# Side-chain replacements in a minibinder against Solca_4112

A phenylalanine in a loop rich in aromatic residues lay at the heart of the modelled binding site on the UPF0102 protein Solca_4112, from Bacteroidota. All structures and binding effects described here were predicted by computation, and none was measured experimentally.

Target sequence: MATHNDLGKAGEQIAFDHLVKNGYAIIERNWRYQHSEVDLIAQKNNELIFIEVKTRTGNFFGFPEEFVTSRKEKLFGLAADEFIYRSAHTGECRFDIVSITFSTDGKSYQVHHIEDAFFPR

Starting minibinder, 87 residues: MLSEKELLKLANRLVDYIAELVPEEEVDKLEDEIFNAIDYKEQIEAFEKAKKLLENVETDKPEIKEAALKIVNILLKERKRQLKEAQ

Here is the predicted structure of the unmutated complex.
């Protein structure tokens, strides 16, 4: 029986593999700054991409997968600013959501990669 | 019966109210559990945790506490109904 911890870890790995397969270079996983954690930080075409990974089962009609709270947007933006400063990145930045939906038996999944999903202030 | 958009508004308001009552790190943890729940059961558990927190908090803002308790009970009622229907 899969637990939240098991499905969440599986979802993160699926998101990682999806990004690599699509030409993204993964820079960091679970990068922390203050009260924020960025699930994945990637680079493609001189663009830094900060990724929130969402995982759920297909029978859960929860909140829209593209939704990010105002608090999360703010924290994500602060973390991104710090990472950009530390890395001296001068290119563009993008904030994505990668949503993983497992079938109810957990044997299959779908990946929905939402590019430019939100824009923190 | 409330739409997902209405439930989303209520969940956001709940977190904003809780943020006025408890330390920021407790809010961040609870917000994560509510908005990153994998299934109905996990989200219901997060709302139950929020309710318990609200029931036990001592505050000089009783009107905020009361409003938050009303909201979390609405959210619990709707998600429990949806869980039952999904089975």
């Amino acid at each position: 029986m899969a637990t939240h911890n098991d499905l969440g870890k599986a979802g993160e790995q699926i998101a990682f593999d999806h990004l690599v397969k699509n030409g993204y270079a993964i820079i960091e996983r679970n990068w922390r700054y203050q009260h924020s954690e960025v699930d994945l930080i990637a680079q493609k075409n001189n663009e830094l991409i900060f990724i929130e990974v969402k995982t759920r089962t297909g029978n859960f009609f929860g909140f829209p997968e593209e939704f990010v709270t105002s608090r999360k947007e703010k924290l994500f933006g602060l973390a991104a600013d710090e990472f950009i400063y530390r890395s001296a990145h001068t290119g563009e930045c993008r904030f994505d959501i990668v949503s993983i939906t497992f079938s109810t038996d957990g044997k299959s999944y779908q990946v929905h990669h939402i590019e430019d999903a939100f824009f923190p202030r | 019966m409330l739409s997902e958009k209405e439930l989303l508004k209520l969940a956001n308001r709940l977190v904003d109210y809780i943020a006025e009552l408890v330390p920021e790190e407790e809010v961040d943890k609870l917000e994560d559990e509510i908005f990153n729940a994998i299934d109905y059961k996990e989200q219901i558990e997060a709302f139950e945790k929020a309710k318990k927190l609200l029931e036990n908090v001592e505050t000089d803002k009783p009107e905020i506490k009361e409003a938050a308790l009303k909201i979390v009970n609405i959210l619990l009622k709707e998600r429990k109904r949806q869980l039952k229907e999904a089975q």

That phenylalanine, target Phe63, shared its loop with Phe60, Phe61, Pro64 and Phe67. Binder Leu8, Ala11 and Phe35 lay against Phe63, while Tyr40 and Gln43 covered target Phe60. On one flank, binder Asp28 and Glu31 formed salt bridges with target Arg71. On the other, the backbone of binder Ile38 was hydrogen-bonded to that of target Thr57. In each round, a script made a replacement in the template, meaning the best design so far.

Round 1. Phe35Val, in binder helix 2, ranked worse than the starting design, which remained the template. The phenylalanine had rested against target Phe63, Phe67 and Thr69, whereas the valine variant could not be placed reliably. The ring may have been needed to seat this version of the binder.

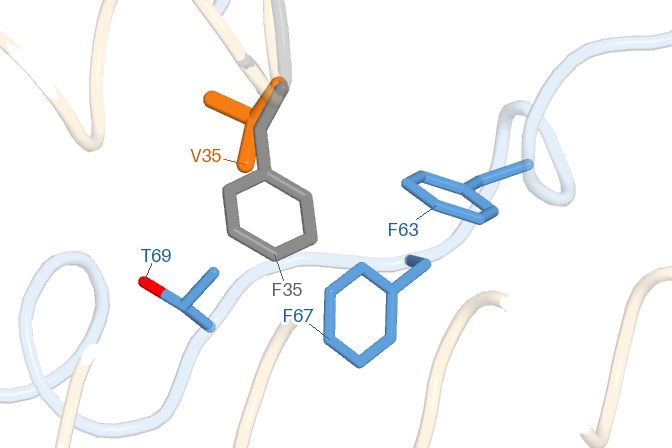
Phe35Val laid onto the earlier design's pose, with the old side chain in gray, the new in orange, and target Phe63, Phe67 and Thr69 in blue. Each close-up shows one of several predicted models, with close polar atoms joined by dashes; the text follows the consensus of the predictions, so the two can differ.

Round 2. Asp39Tyr, in the loop after binder helix 2, was predicted to impair binding and was dropped. Aspartate had only grazed target Thr57 and Phe60, while tyrosine packed against Met1 and Thr57. However, binder Ile38 and Tyr40 lost their hydrogen bonds to the target backbone at Thr57 and Phe61, which probably outweighed the added packing.

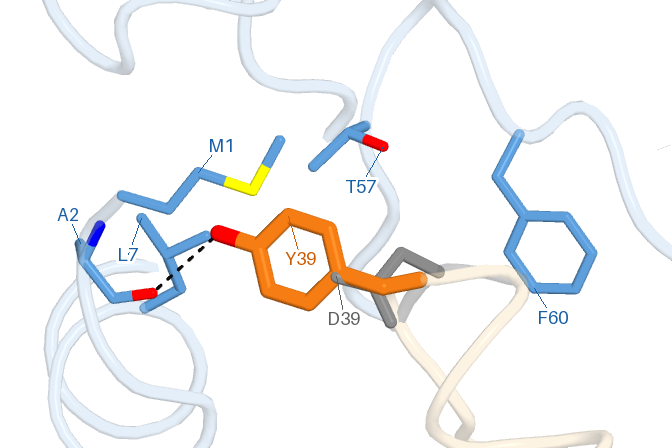
Asp39Tyr with target Met1, Thr57 and Phe60.

Round 3. Ala37Ile, in the same binder loop, ranked far lower and was discarded. Alanine had made marginal contact with target Thr55 and Phe60, and isoleucine left the complex without a dependable pose. A branched side chain may have crowded the loop beside the backbone pairing of binder Ile38.

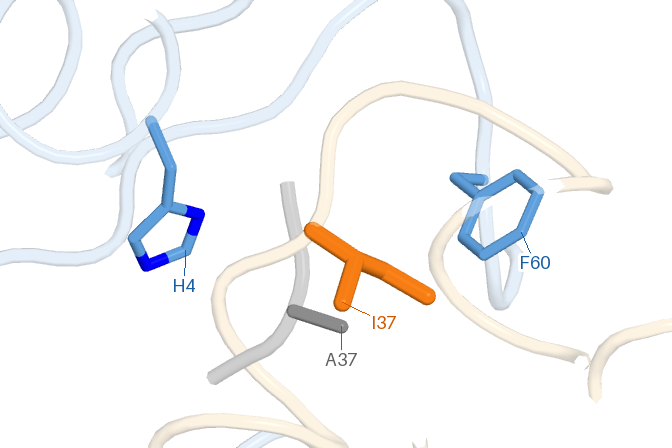
Ala37Ile beside target His4 and Phe60.

Round 4. Leu8Ser, in binder helix 1, ranked far better and became the template. Leucine had contacted target Phe63, Pro64 and Phe67, and serine retained the phenylalanines. Binder Glu4, Leu7 and Asn12 now reached target Pro64, Phe63 and Phe67, respectively, although binder Glu31 stopped packing against Thr69. The smaller side chain apparently let more of the helix settle onto the aromatic loop.

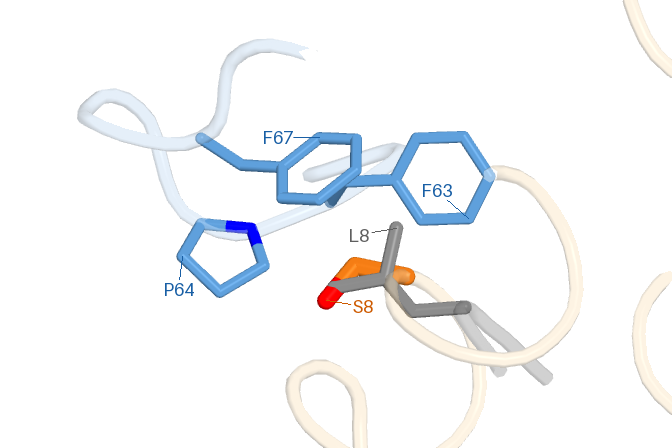
Leu8Ser with target Phe63, Pro64 and Phe67.

Round 5. Glu4Ala, near the start of binder helix 1, was predicted to be neutral and was not retained. Contact moved from target Gly62 and Pro64 to Phe61 and Pro64. Binder Arg79 gained a hydrogen bond to the Phe61 backbone, while binder Glu24 lost a salt bridge with target Arg71, so the changes may have cancelled out.

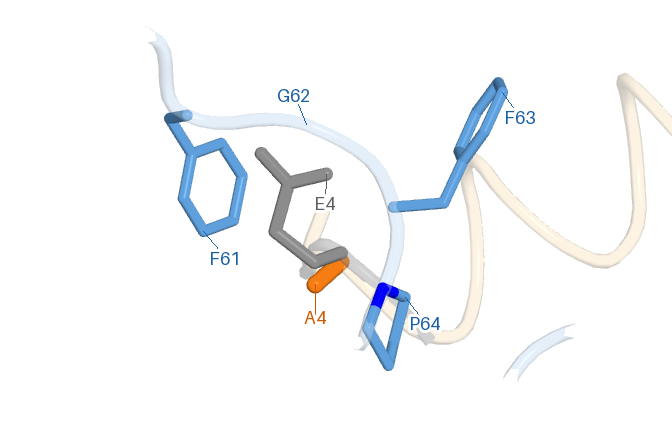
Glu4Ala alongside target Phe61, Gly62, Phe63 and Pro64.

Round 6. With Phe35Val, now made in the Ser8 template, the modelled interface improved, and the replacement was carried forward. Valine only brushed target Phe67 and Thr69, where the ring had packed against these and Phe63. Binder Asn12 gained a hydrogen bond to target Ser70 and binder Glu31 regained its packing on Thr69, although Glu4 lost target Pro64 and Glu24 its bridge to Arg71. Only Leu8Ser distinguished this variant from that of round 1, suggesting that the ring became dispensable once helix 1 had settled.

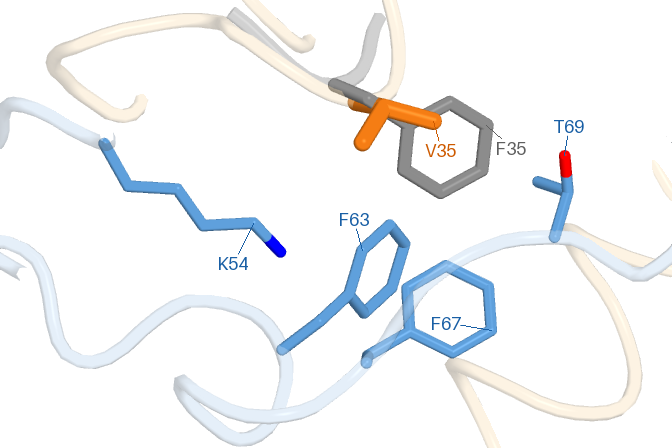
Phe35Val with target Lys54, Phe63, Phe67 and Thr69.

Round 7. Leu83Phe, in binder helix 4, ranked about level with the template, which kept its leucine. Neither side chain made a persistent contact with the target, as expected for a position outside the interface.

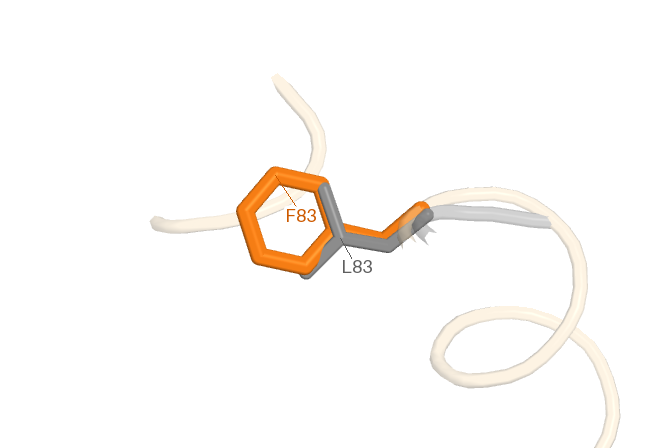
Leu83Phe, with no target residue near enough to be drawn.

Round 8. Glu4Ala, repeated in the template carrying Ser8 and Val35, ranked lower and was set aside. Glutamate had touched target Gly62, and alanine touched Pro64 instead. Binder Arg79 again bonded to the target Phe61 backbone. The contacts did not clearly explain why a previously neutral replacement now carried a cost.

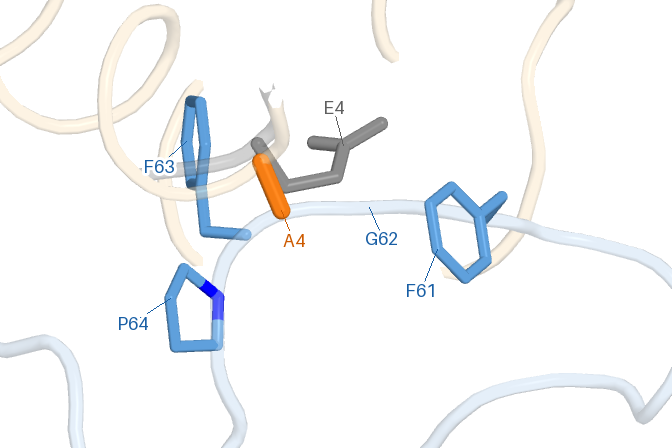
Glu4Ala and the target loop from Phe61 to Pro64.

Round 9. Asp28Asn, in binder helix 2, left the ranking essentially unchanged and was not adopted. Aspartate had packed against and hydrogen-bonded to target His35, besides forming a salt bridge with Arg71. The neutral amide made just a hydrogen bond to Arg71, and binder Asn12 and Glu24 lost their bonds to target Ser70 and His35. A charge at this position therefore seemed to add little net benefit.

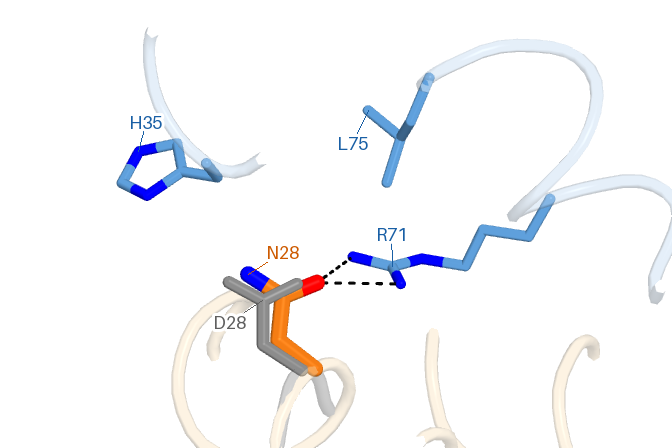
Asp28Asn with target His35, Arg71 and Leu75.

Round 10. Glu4Tyr was predicted to be deleterious, and the template kept glutamate. The ring exchanged target Gly62 for Phe61 and Pro64, while binder Ile34 reached Phe63 and binder Arg79 engaged Phe61 and Gly62. Tyrosine often packs well against proline and phenylalanine, so the new contacts did not account for the result.

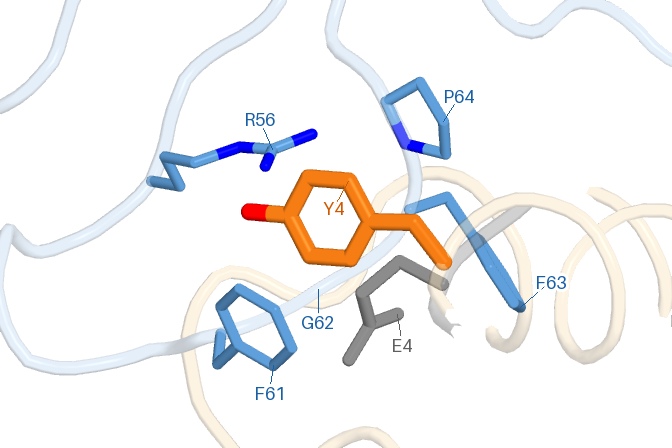
Glu4Tyr with target Arg56, Phe61, Gly62 and Pro64.

Round 11. After Gln43Ile, in binder helix 3, the modelled interface deteriorated, so the template stood. Both side chains lay against target Phe60 and Phe63, but with isoleucine a hydrogen bond from the backbone of binder Ile38 to target Thr57 disappeared. Branching close to the helix backbone may have shifted the neighboring binder loop.

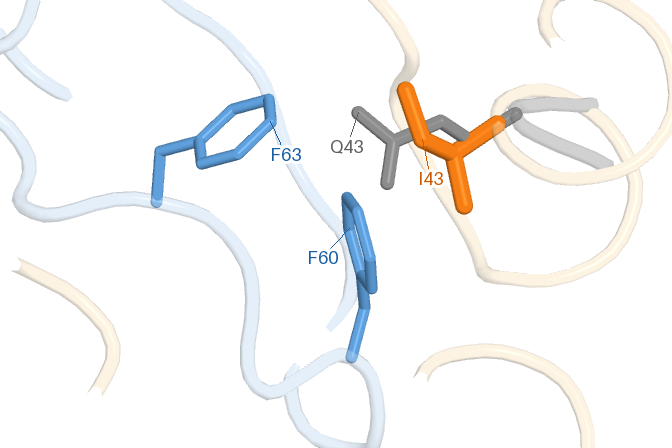
Gln43Ile beside target Phe60 and Phe63.

Round 12. Ser8Tyr, in binder helix 1, ranked far worse and was rejected. Serine had fitted against target Phe63 and Phe67, whereas no reliable arrangement emerged with tyrosine. Together with the earlier advantage of serine over leucine, this pointed to limited room at the position.

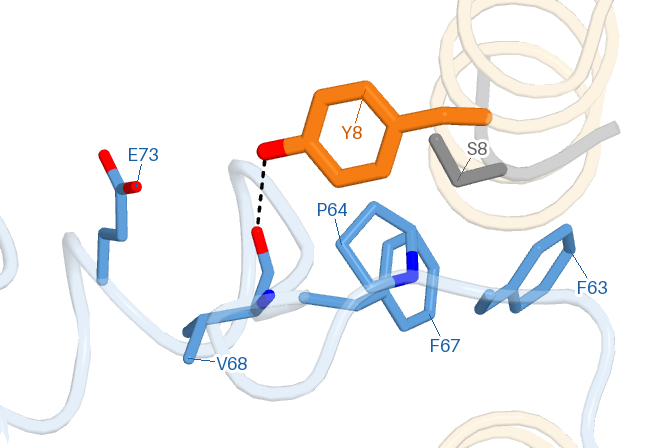
Ser8Tyr with target Phe63, Pro64, Phe67, Val68 and Glu73.

Round 13. Arg79Glu, a charge reversal in binder helix 4, was predicted to impair binding and was not kept. Either residue only skimmed target Phe60, Gly62 and Phe63. Despite some new contacts elsewhere, binder Glu4, Ser8 and Asn12 lost their packing on target Gly62, Phe63 and Phe67, respectively. Arginine may thus have helped indirectly to align helix 1 with the loop.

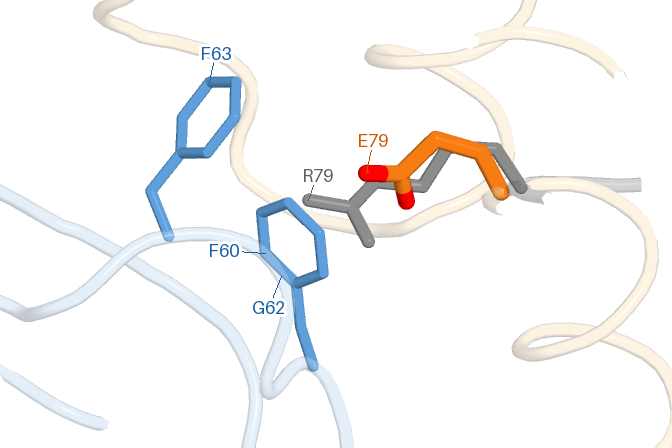
Arg79Glu near target Phe60, Gly62 and Phe63.

Round 14. Ser8Phe was predicted to be strongly deleterious, and serine stayed. Its fit against target Phe63 and Phe67 gave way to a complex that could not be modelled with confidence. Because phenylalanine lacks the hydroxyl of tyrosine, bulk was the likely problem for both.

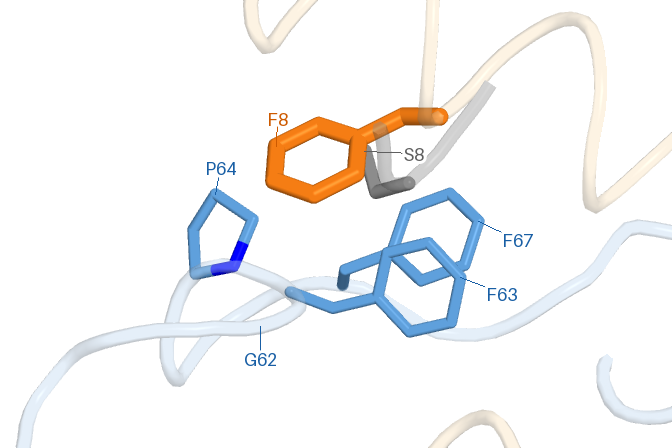
Ser8Phe with target Gly62, Phe63, Pro64 and Phe67.

Round 15. Phe47Val, in binder helix 3, ranked far lower and was discarded. The ring had scarcely reached target Phe63, and valine had no lasting target contact. Binder Glu4 lost target Gly62 and binder Leu7 and Ser8 lost Phe63, while Lys5 and Lys9 of the same helix met Phe67. Phe47 probably supported the binder's own helical packing, and through it the binding surface.

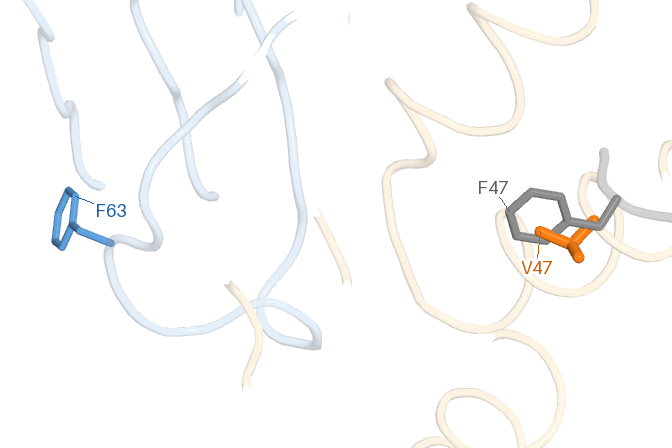
Phe47Val with target Phe63.

Round 16. With Arg79Asn, the modelled interface deteriorated sharply, and the template was unchanged. The shorter side chain gave up arginine's light contact with target Phe60, Gly62 and Phe63. As in round 13, binder Glu4 moved from target Gly62 to Pro64, and binder Ser8 left Phe63. Arginine's reach may have mattered as well as its charge.

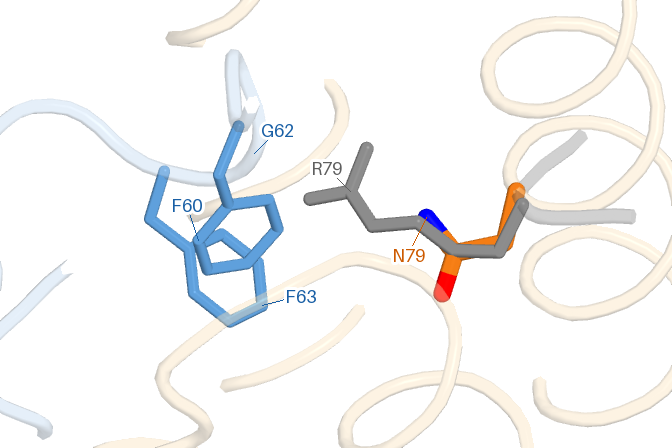
Arg79Asn alongside target Phe60, Gly62 and Phe63.

Round 17. Glu4Leu ranked worse and was dropped. Leucine rested on target Pro64 rather than Gly62, binder Ile34 reached Phe63, and binder Arg79 bonded to the Phe61 backbone. As with tyrosine, extra nonpolar contact brought no predicted benefit.

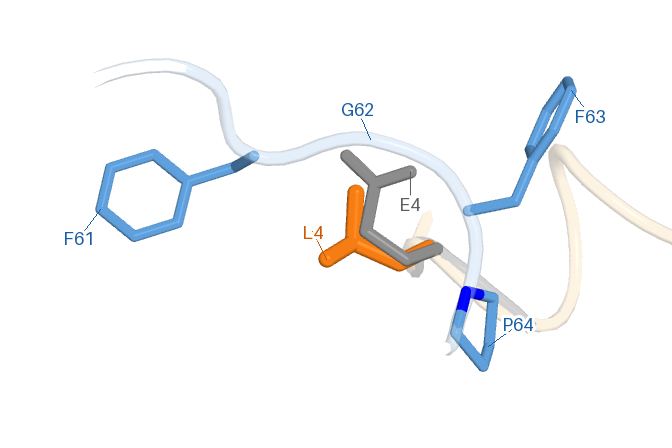
Glu4Leu with target Phe61, Gly62, Phe63 and Pro64.

Round 18. Glu4Gln was predicted to impair binding and was not retained. Glutamine also traded target Gly62 for Pro64, leaving binder Arg79 to contact Gly62. Since the amide is close to glutamate in size, the negative charge may have mattered in this template, although no salt bridge to the target explained it.

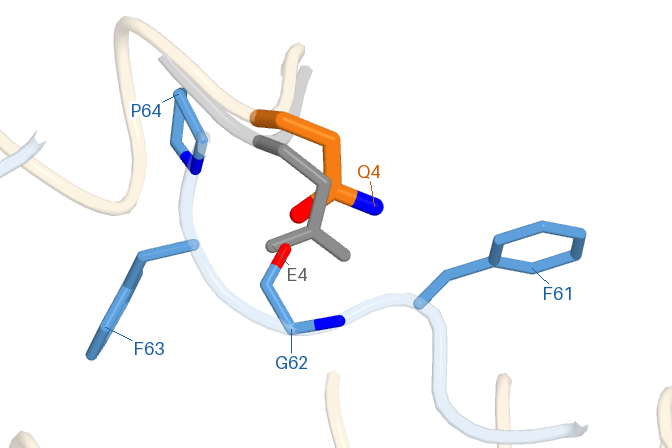
Glu4Gln beside the target loop from Phe61 to Pro64.

Round 19. Ala11Glu, in binder helix 1, ranked far worse and was rejected. Alanine had sat against target Phe63, whereas glutamate found no stable partner on the target. Binder Leu7 and Ser8 also lost Phe63, and Ser8 moved from target Phe67 to Glu66. A longer, charged side chain was probably too costly to bury against the ring.

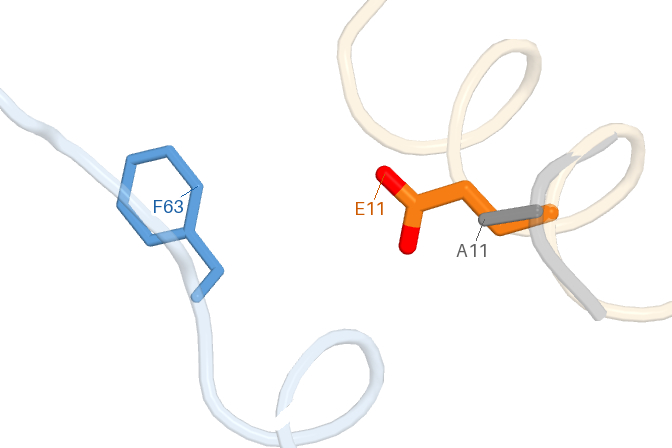
Ala11Glu with target Phe63.

The best design overall was the template from round 6, which carried Leu8Ser and Phe35Val. It ranked far better than the starting design, and its interface was predicted with confidence.

Final sequence: MLSEKELSKLANRLVDYIAELVPEEEVDKLEDEIVNAIDYKEQIEAFEKAKKLLENVETDKPEIKEAALKIVNILLKERKRQLKEAQ

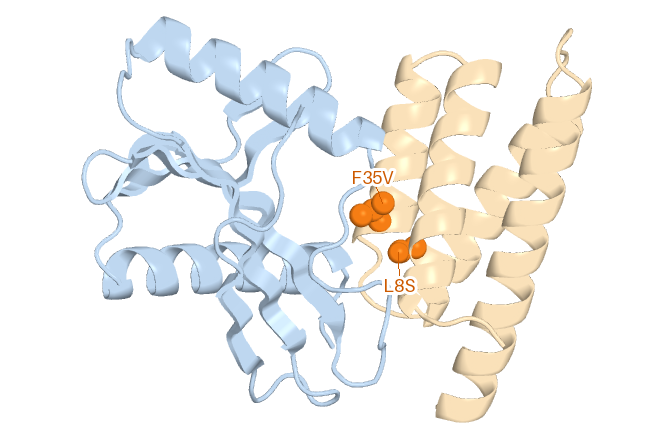
The whole final complex, with the target in pale blue, the binder in pale orange, and the Leu8Ser and Phe35Val side chains as orange spheres.

The predictions favored a binder that presented small side chains to target Phe63 and Phe67. Binder Ser8 and Ala11 formed this surface, flanked by Leu7 and by Asn12, which also hydrogen-bonded to target Ser70. Valine was preferred to phenylalanine at binder position 35, but only once Ser8 was present. With both in place, Glu4 beside target Gly62 outranked every alternative tried.

Around this center, binder Tyr40 and Gln43 covered target Phe60, Ile38 paired with the backbone of target Thr57, and Glu42 bonded to target His4. Binder Glu24, Asp28 and Glu31 supplied polar partners for the target patch of His35, Thr69 and Arg71, and a neutral amide served about equally well at position 28. Of these surrounding positions only 28 and 43 were varied, so the others' roles rested on modelled contacts alone.

The predictions also favored keeping the binder's aromatic Phe47 and long, positive Arg79, although both hardly touched the target. They disfavored bulk at binder position 8, a longer acidic residue at 11, isoleucine at 37 or 43, and tyrosine at 39, the last three all lying near the backbone pairing with target Thr57.